The target is an HNH endonuclease from Enterobacteriaceae, possibly a single domain of the protein. Its site is formed mostly by helices and partly by loops, and mixes hydrophobic side chains with polar and charged ones. The binder is a three-helix miniprotein of 63 residues.

Target sequence: MTIAKSLSQKIAGMKTAWYNKAPALNKPLLVLYVLSQYKKGHERLFLFQDEIQYQLRDLLKRYGPKRSSYEVLMPFWRLKHDGFWALEGTDSALLRSPEEPRLQTVLDNNLRGGFDVTSFSLLQNQKFLIDSLAKQVIEQYLPIEFHSALFKELGFETPEPFEVNESPNDRIALVQPDIEIITQDLSIDETTRTALIQARIGQGNFRAECLRLYPACPVTGITFQPLLRASHIKPWSACQTAKERLDPHNGLMLAAHIDTLFDSGWISFANEGDVLISNHLDFGTCDKLNLPERIIALPKPSYNYMEWHRQNVFKG

Starting binder: SEKEKRIKALKEFKKVLKDFIEKYGFDNAILFIRMFSDLMAAGRYDRAIEILEESKENLKKLE

Co-folded model of the target and the binder:
Amino acid sequence: MTIAKSLSQKIAGMKTAWYNKAPALNKPLLVLYVLSQYKKGHERLFLFQDEIQYQLRDLLKRYGPKRSSYEVLMPFWRLKHDGFWALEGTDSALLRSPEEPRLQTVLDNNLRGGFDVTSFSLLQNQKFLIDSLAKQVIEQYLPIEFHSALFKELGFETPEPFEVNESPNDRIALVQPDIEIITQDLSIDETTRTALIQARIGQGNFRAECLRLYPACPVTGITFQPLLRASHIKPWSACQTAKERLDPHNGLMLAAHIDTLFDSGWISFANEGDVLISNHLDFGTCDKLNLPERIIALPKPSYNYMEWHRQNVFKG
Amino acid sequence: SEKEKRIKALKEFKKVLKDFIEKYGFDNAILFIRMFSDLMAAGRYDRAIEILEESKENLKKLE
């Protein structure tokens, strides 16, 4: 009954340090580098000395917070605990040690690392997965302003070039009917149907899924989609997992000014729909906003996210 | 036509998806579905068909 976690799940669950309300990028950028090299035909294992040591440092300089020095050894070593990474070296006692190694010891033992044999074989047999996993990592960990640059620099295939001012709703509307028709096809088995449904939850089209839950802003009743924002309930930066970041129940469709109030904590919501207004919002402004006393009740899957918002974002 | 390519891609996807799930499991299939959906949303039907055909050939490889 219990199935081992997939490569996607293992990568999504990588243990990362938490820094300035965002996860550390050391492991994500290392995984992206390795995936990019597999796409180019690199062998399974990478020498730390002179390849990972410098390549990861350079990526951290470009995409990470500015620092005087960059930690490259610890992510390379610690990935062994995430269920998809293998280490090899000339001294097997080093690999068994519970102690984290010193840099010189790593260099002296020609430490190598990469995906385990099973994961590597999968990626070689289904090469599109390299691009899919890279997209997953980029979307989970990297700020949106870096996404296009990362795809381009590392050579991952994107379904489409990044386009400013593109209407995401038009594109999503073209695909959703086709996929929904297949999902509802009575001739497919329930495992296939479940996979189709589950895949939509994590598609990186968070806005489209939020629109399915909220065709209108629940506060204002506005349905004109150019005025609506897909707002995270638990902020993207505070989410611990890709599931939380991509879950449409961690979202609301809000008119732009309501989104500003909610995201900054001037308002929040009770599970039953009561609009909670911060004591710090001045009465004159509050009066002019004409906020309703109550919206529709939240769906149950949103309860934990909204509790987090009430406790951590709402100004009280 | 673009409509004919779209229909062909959808038909091939339905066929390949079942075999993909059987061989690689549910969670890898989620990535497969997402890749296909992204390509279809971008109108890249020829690329989607190409990947489906490669996946189909690799699925025939018994190990």

All structures and effects on binding here are computational predictions, not measurements. Substitutions are always in the binder, and each trial starts from the best design so far, the current lead.

## Trial 1: D27N and R47N

Binder D27 touches target S6 and hydrogen-bonds to Q9, while binder R47 forms a salt bridge with target E157. With both changed to asparagine, predicted binding comes out far weaker than for the starting design. The variant cannot be placed reliably on the target. Losing the charges may be responsible, but the two effects cannot be separated.

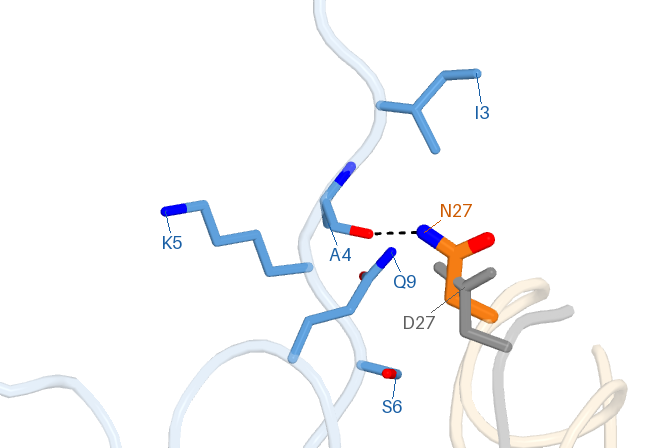
D27N beside target S6 and Q9, with the old side chain gray, the new one orange and target residues blue. Only one of the repeated predictions is pictured each time, with dashes for its possible hydrogen bonds; the description keeps to bonds found in a majority of the models.

## Trial 2: K3E and L10R

In the binder's first helix, K3 has no lasting target contact, and L10 rests against target D178 and I182. The computed call for this pair is that binding is up, and both substitutions are kept. The binder shifts, and R10 takes over from its own R6 as the salt-bridge partner of target D178. Matching that charge plausibly helps, although K3E may contribute.

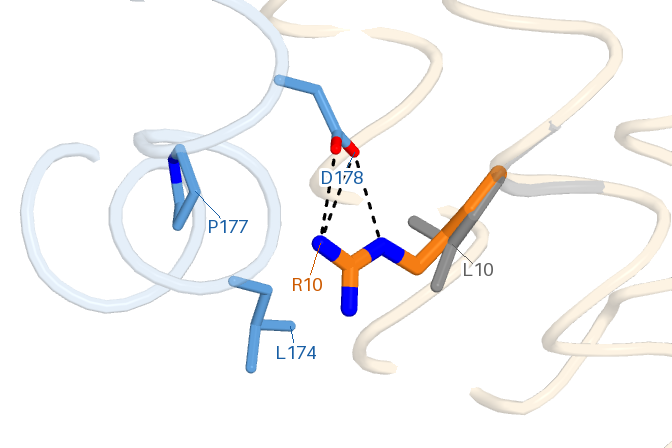
L10R near target L174, P177 and D178, with the old binder laid onto the new pose.

## Trial 3: L31V and S55G

Binder L31, in the second helix, sits against target S8, S132 and L133, while S55, in the third, hydrogen-bonds to target Q126. The modelled variant seems to bind far less strongly than the current lead. No dependable pose emerges. Valine shortens the side chain, and glycine removes a hydroxyl and tends to loosen helices, so either could be at fault.

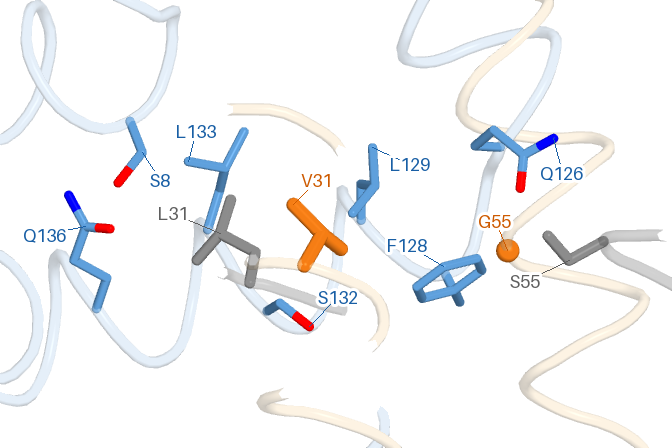
L31V and S55G laid onto the earlier pose, near target S8, Q126, S132 and L133.

## Trial 4: Y24N and F32W

Binder Y24 lies against target L122 and Q126, and binder F32 against target F128. Benchmarked against the current lead, the variant ranks lower for predicted binding. N24 keeps only L122, and W32 meets target L129 instead of F128. Removing one ring and enlarging the other may spoil the fit to this patch.

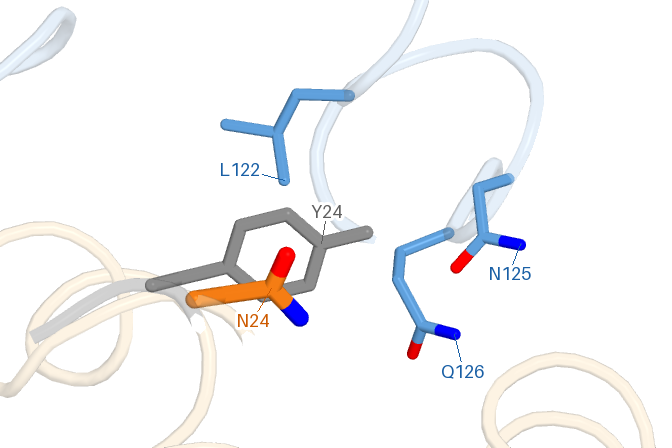
Y24N beside target L122, N125 and Q126.

## Trial 5: R47L

R47, in the binder's third helix, pairs with target E157. In terms of predicted binding, leucine here is a large step backward. L47 contacts target F128 instead, and the pose shifts. Hydrophobic contact apparently cannot replace the salt bridge, a reading that also fits R47N in trial 1.

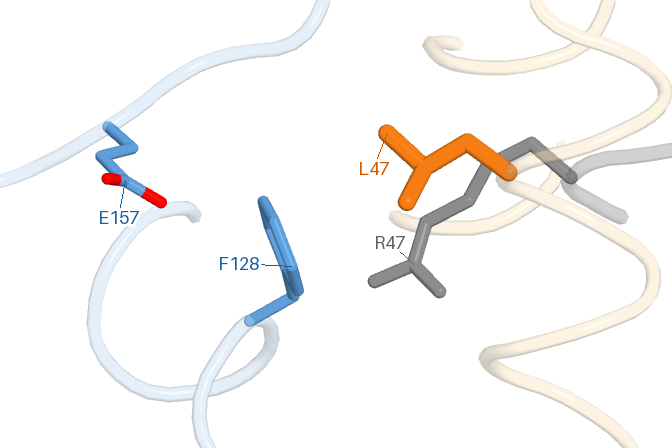
R47L with target F128 and E157.

## Trial 6: F13H and R44M

Binder F13 touches target D178 and I179. The binder's loop residue R44 forms a salt bridge with target E157 and hydrogen-bonds to the backbone of T158 and P159. The model suggests that these substitutions leave affinity lower than before. In a shifted pose, H13 has no stable partner and M44 merely rests on P159. Methionine cannot reproduce arginine's polar bonds, though the loss at position 13 may matter too.

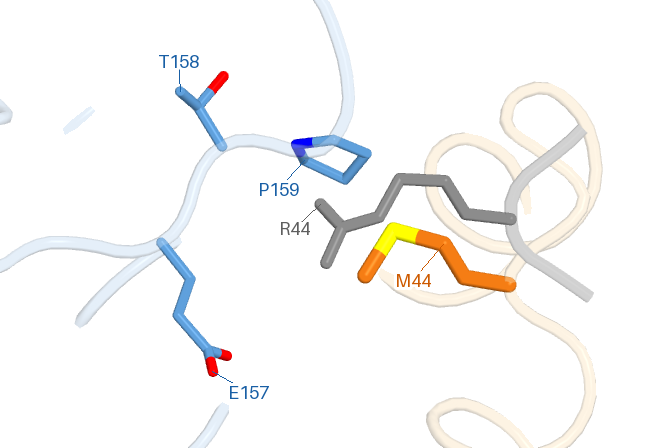
R44M beside target E157, T158 and P159.

## Trial 7: K18S and I33T

Binder K18 leans on target I182 and L186, and binder I33 on target I172 and I179. With serine and threonine in their places, computed binding comes out weaker than for the current lead. S18 loses regular contact, and T33 lies against target R200. Both substitutions give up packing with hydrophobic residues, which is the likely cost.

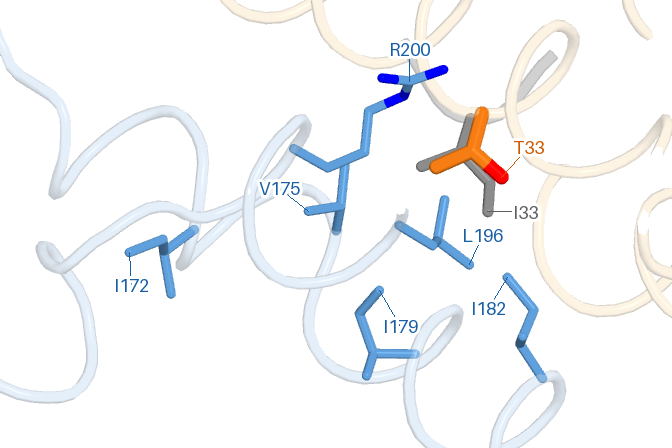
I33T among target I172, I179, L196 and R200.

## Trial 8: L31F

Here binder L31, which contacts target S8, S132 and L133, is changed alone. The prediction for phenylalanine is that binding is sharply down. The ring keeps S8 but trades the other partners for target L129 and Q136, and binder S55 loses its backbone hydrogen bond with target Q126. Shape appears to matter here as well as hydrophobicity.

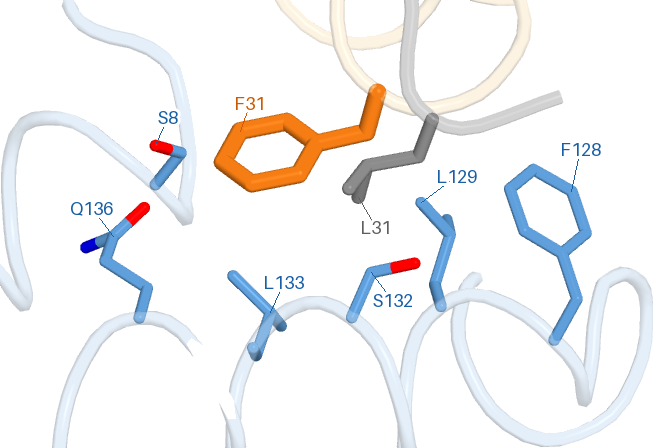
L31F among target S8, L129, S132, L133 and Q136.

## Trial 9: L31N

The same leucine, between target S8, S132 and L133, becomes asparagine, which is similar in size but polar. This variant seems, in the model, to bind much less strongly than the current lead. N31 hydrogen-bonds to both serines but leaves L133. The new bonds probably fail to repay the lost packing and the cost of stripping water from an amide.

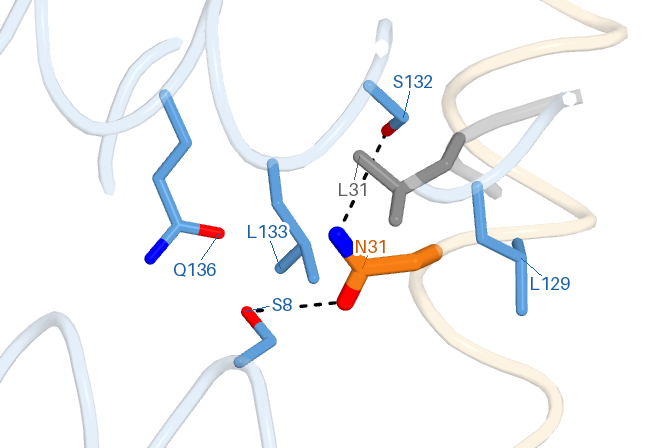
L31N with target S8, S132 and L133.

## Trial 10: R10L and D27E

Binder R10 pairs with target D178, while binder D27 now touches target S6 and pairs with R200. Set against the current lead, the variant ranks lower for predicted binding. The pose shifts and both residues lose their salt bridges, with L10 against target D178 and I182, and E27 against S6 and Q9. This agrees with a preference for arginine at position 10, but the longer acid may share the blame.

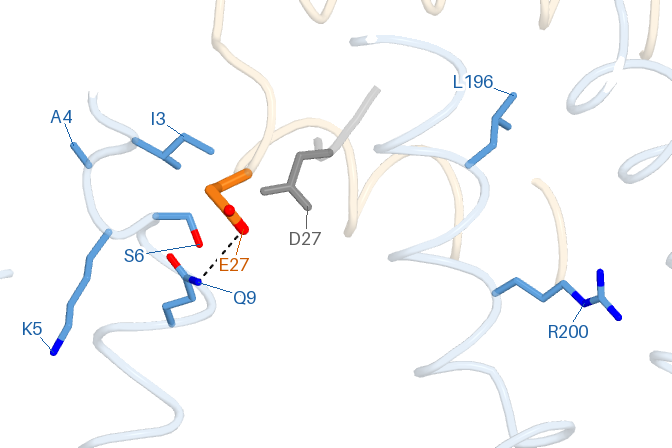
D27E with target S6, Q9 and R200.

## Trial 11: L31H

Histidine brings a polar ring to where binder L31 meets target S8, S132 and L133. For computed binding, this is a major step back from the current lead. H31 hydrogen-bonds to target S8, S132 and Q136, yet loses L133, as F31 and N31 do. A well-fitted aliphatic side chain seems to be worth more here than added hydrogen bonds.

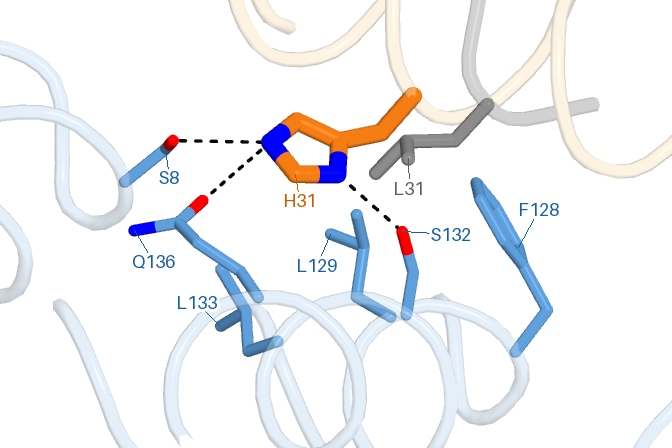
L31H among target S8, S132, L133 and Q136.

## Trial 12: F20M

F20, in the binder's first helix, lies against target Q126 and L129. The model suggests that methionine lowers affinity. M20 retains Q126 but not L129, and binder S55 loses its backbone bond with Q126. A flexible chain may cover this surface less well than a broad ring.

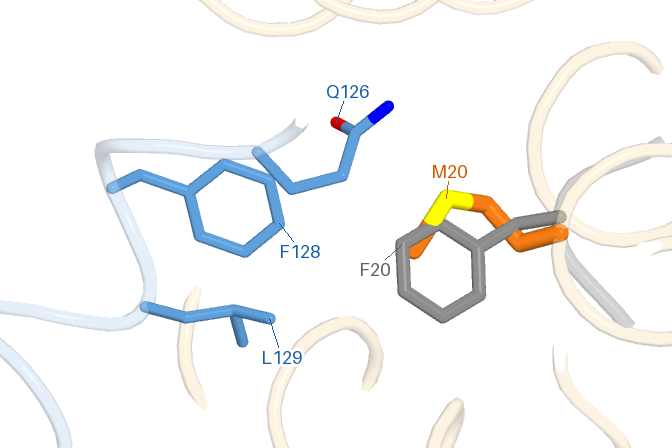
F20M beside target Q126, F128 and L129.

## Trial 13: F26D and E63Q

F26, in the binder's second helix, nestles among target T183, I188, R193, L196 and I197, whereas the terminal E63 has no regular partner. With both substitutions, predicted binding comes out stronger, and the variant becomes the current lead. D26 lies near the like-charged target D189, so its local contacts do not explain the gain. The binder also shifts, bringing its F13 onto target I182 and restoring the bridge from its R6 to target D178. That rearrangement may help, but neither substitution can be credited alone.

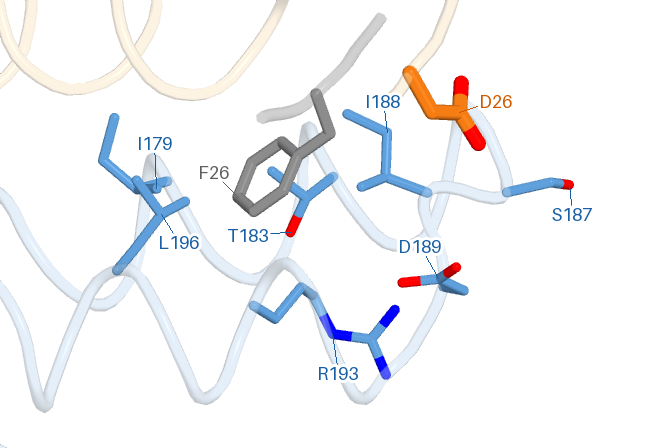
F26D near target T183, I188, D189, R193 and L196.

## Trial 14: N28L

N28, in the binder's second helix, touches target L122. The computed call for leucine is that binding is up, and it is carried forward. L28 contacts both L122 and target S6, and in the adjusted pose binder D27 hydrogen-bonds to S6 while binder F20 reaches target F128. A nonpolar side chain probably suits L122 better than an amide does.

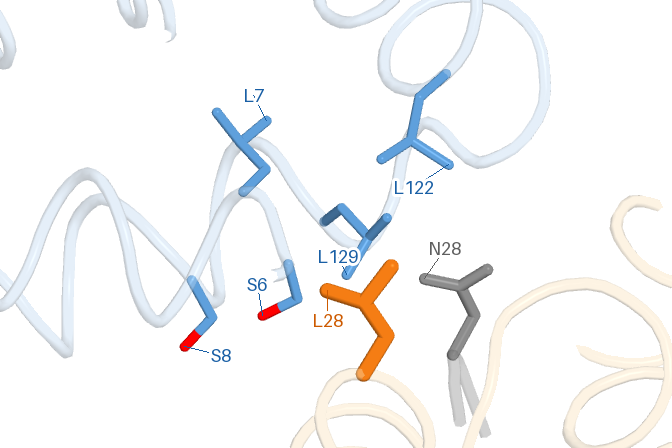
N28L with target S6, L122 and L129.

## Trial 15: K18S and D27L

Binder K18 now only grazes target S187, while binder D27 hydrogen-bonds to target S6 and touches Q9. The modelled variant appears to bind far less strongly than the current lead. Its placement is too uncertain to assign contacts. Losing aspartate's polar bond is a plausible cause, but K18S, also present in trial 7, cannot be cleared.

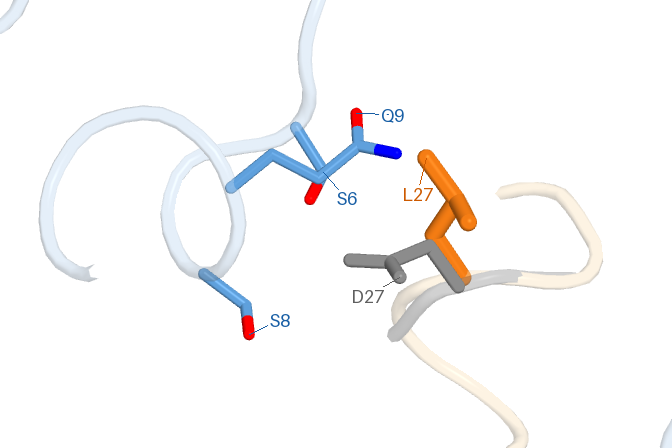
D27L laid onto the earlier pose, beside target S6, S8 and Q9.

## The resulting design

The best design carries K3E, L10R, F26D, N28L and E63Q. It ranks far above the start for predicted binding, and its interface is modelled with confidence.

Final binder: SEEEKRIKARKEFKKVLKDFIEKYGDDLAILFIRMFSDLMAAGRYDRAIEILEESKENLKKLQ

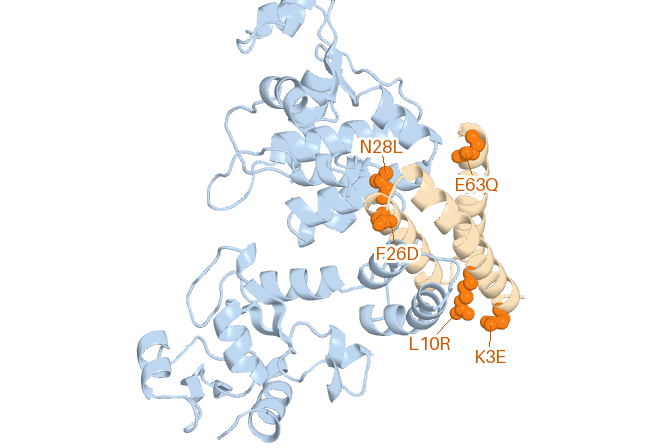
The final complex, with the target pale blue, the binder pale orange and side chains that differ from the start as orange spheres.

## What this target wants from a binder

The predictions favor a closely fitted hydrophobic center. Single substitutions support leucine at binder position 31 against target L129, S132 and L133, leucine at 28 against target L122, and phenylalanine at 20 against target Q126 and F128. Paired substitutions suggest, less firmly, keeping binder F13, Y24, F32 and I33.

Around that center, they favor arginines facing target acids, most clearly R47 opposite E157, and probably R44 opposite E157 and R10 opposite D178. Aspartate appears to suit binder position 27, beside target S6 and Q9, while position 26 need not be hydrophobic.

The changes to avoid are rings or polar groups at binder position 31, even those that add hydrogen bonds, and loss of the positive charge at 47. Shortening L31 and replacing D27 also look unfavorable, though both are seen only alongside other substitutions.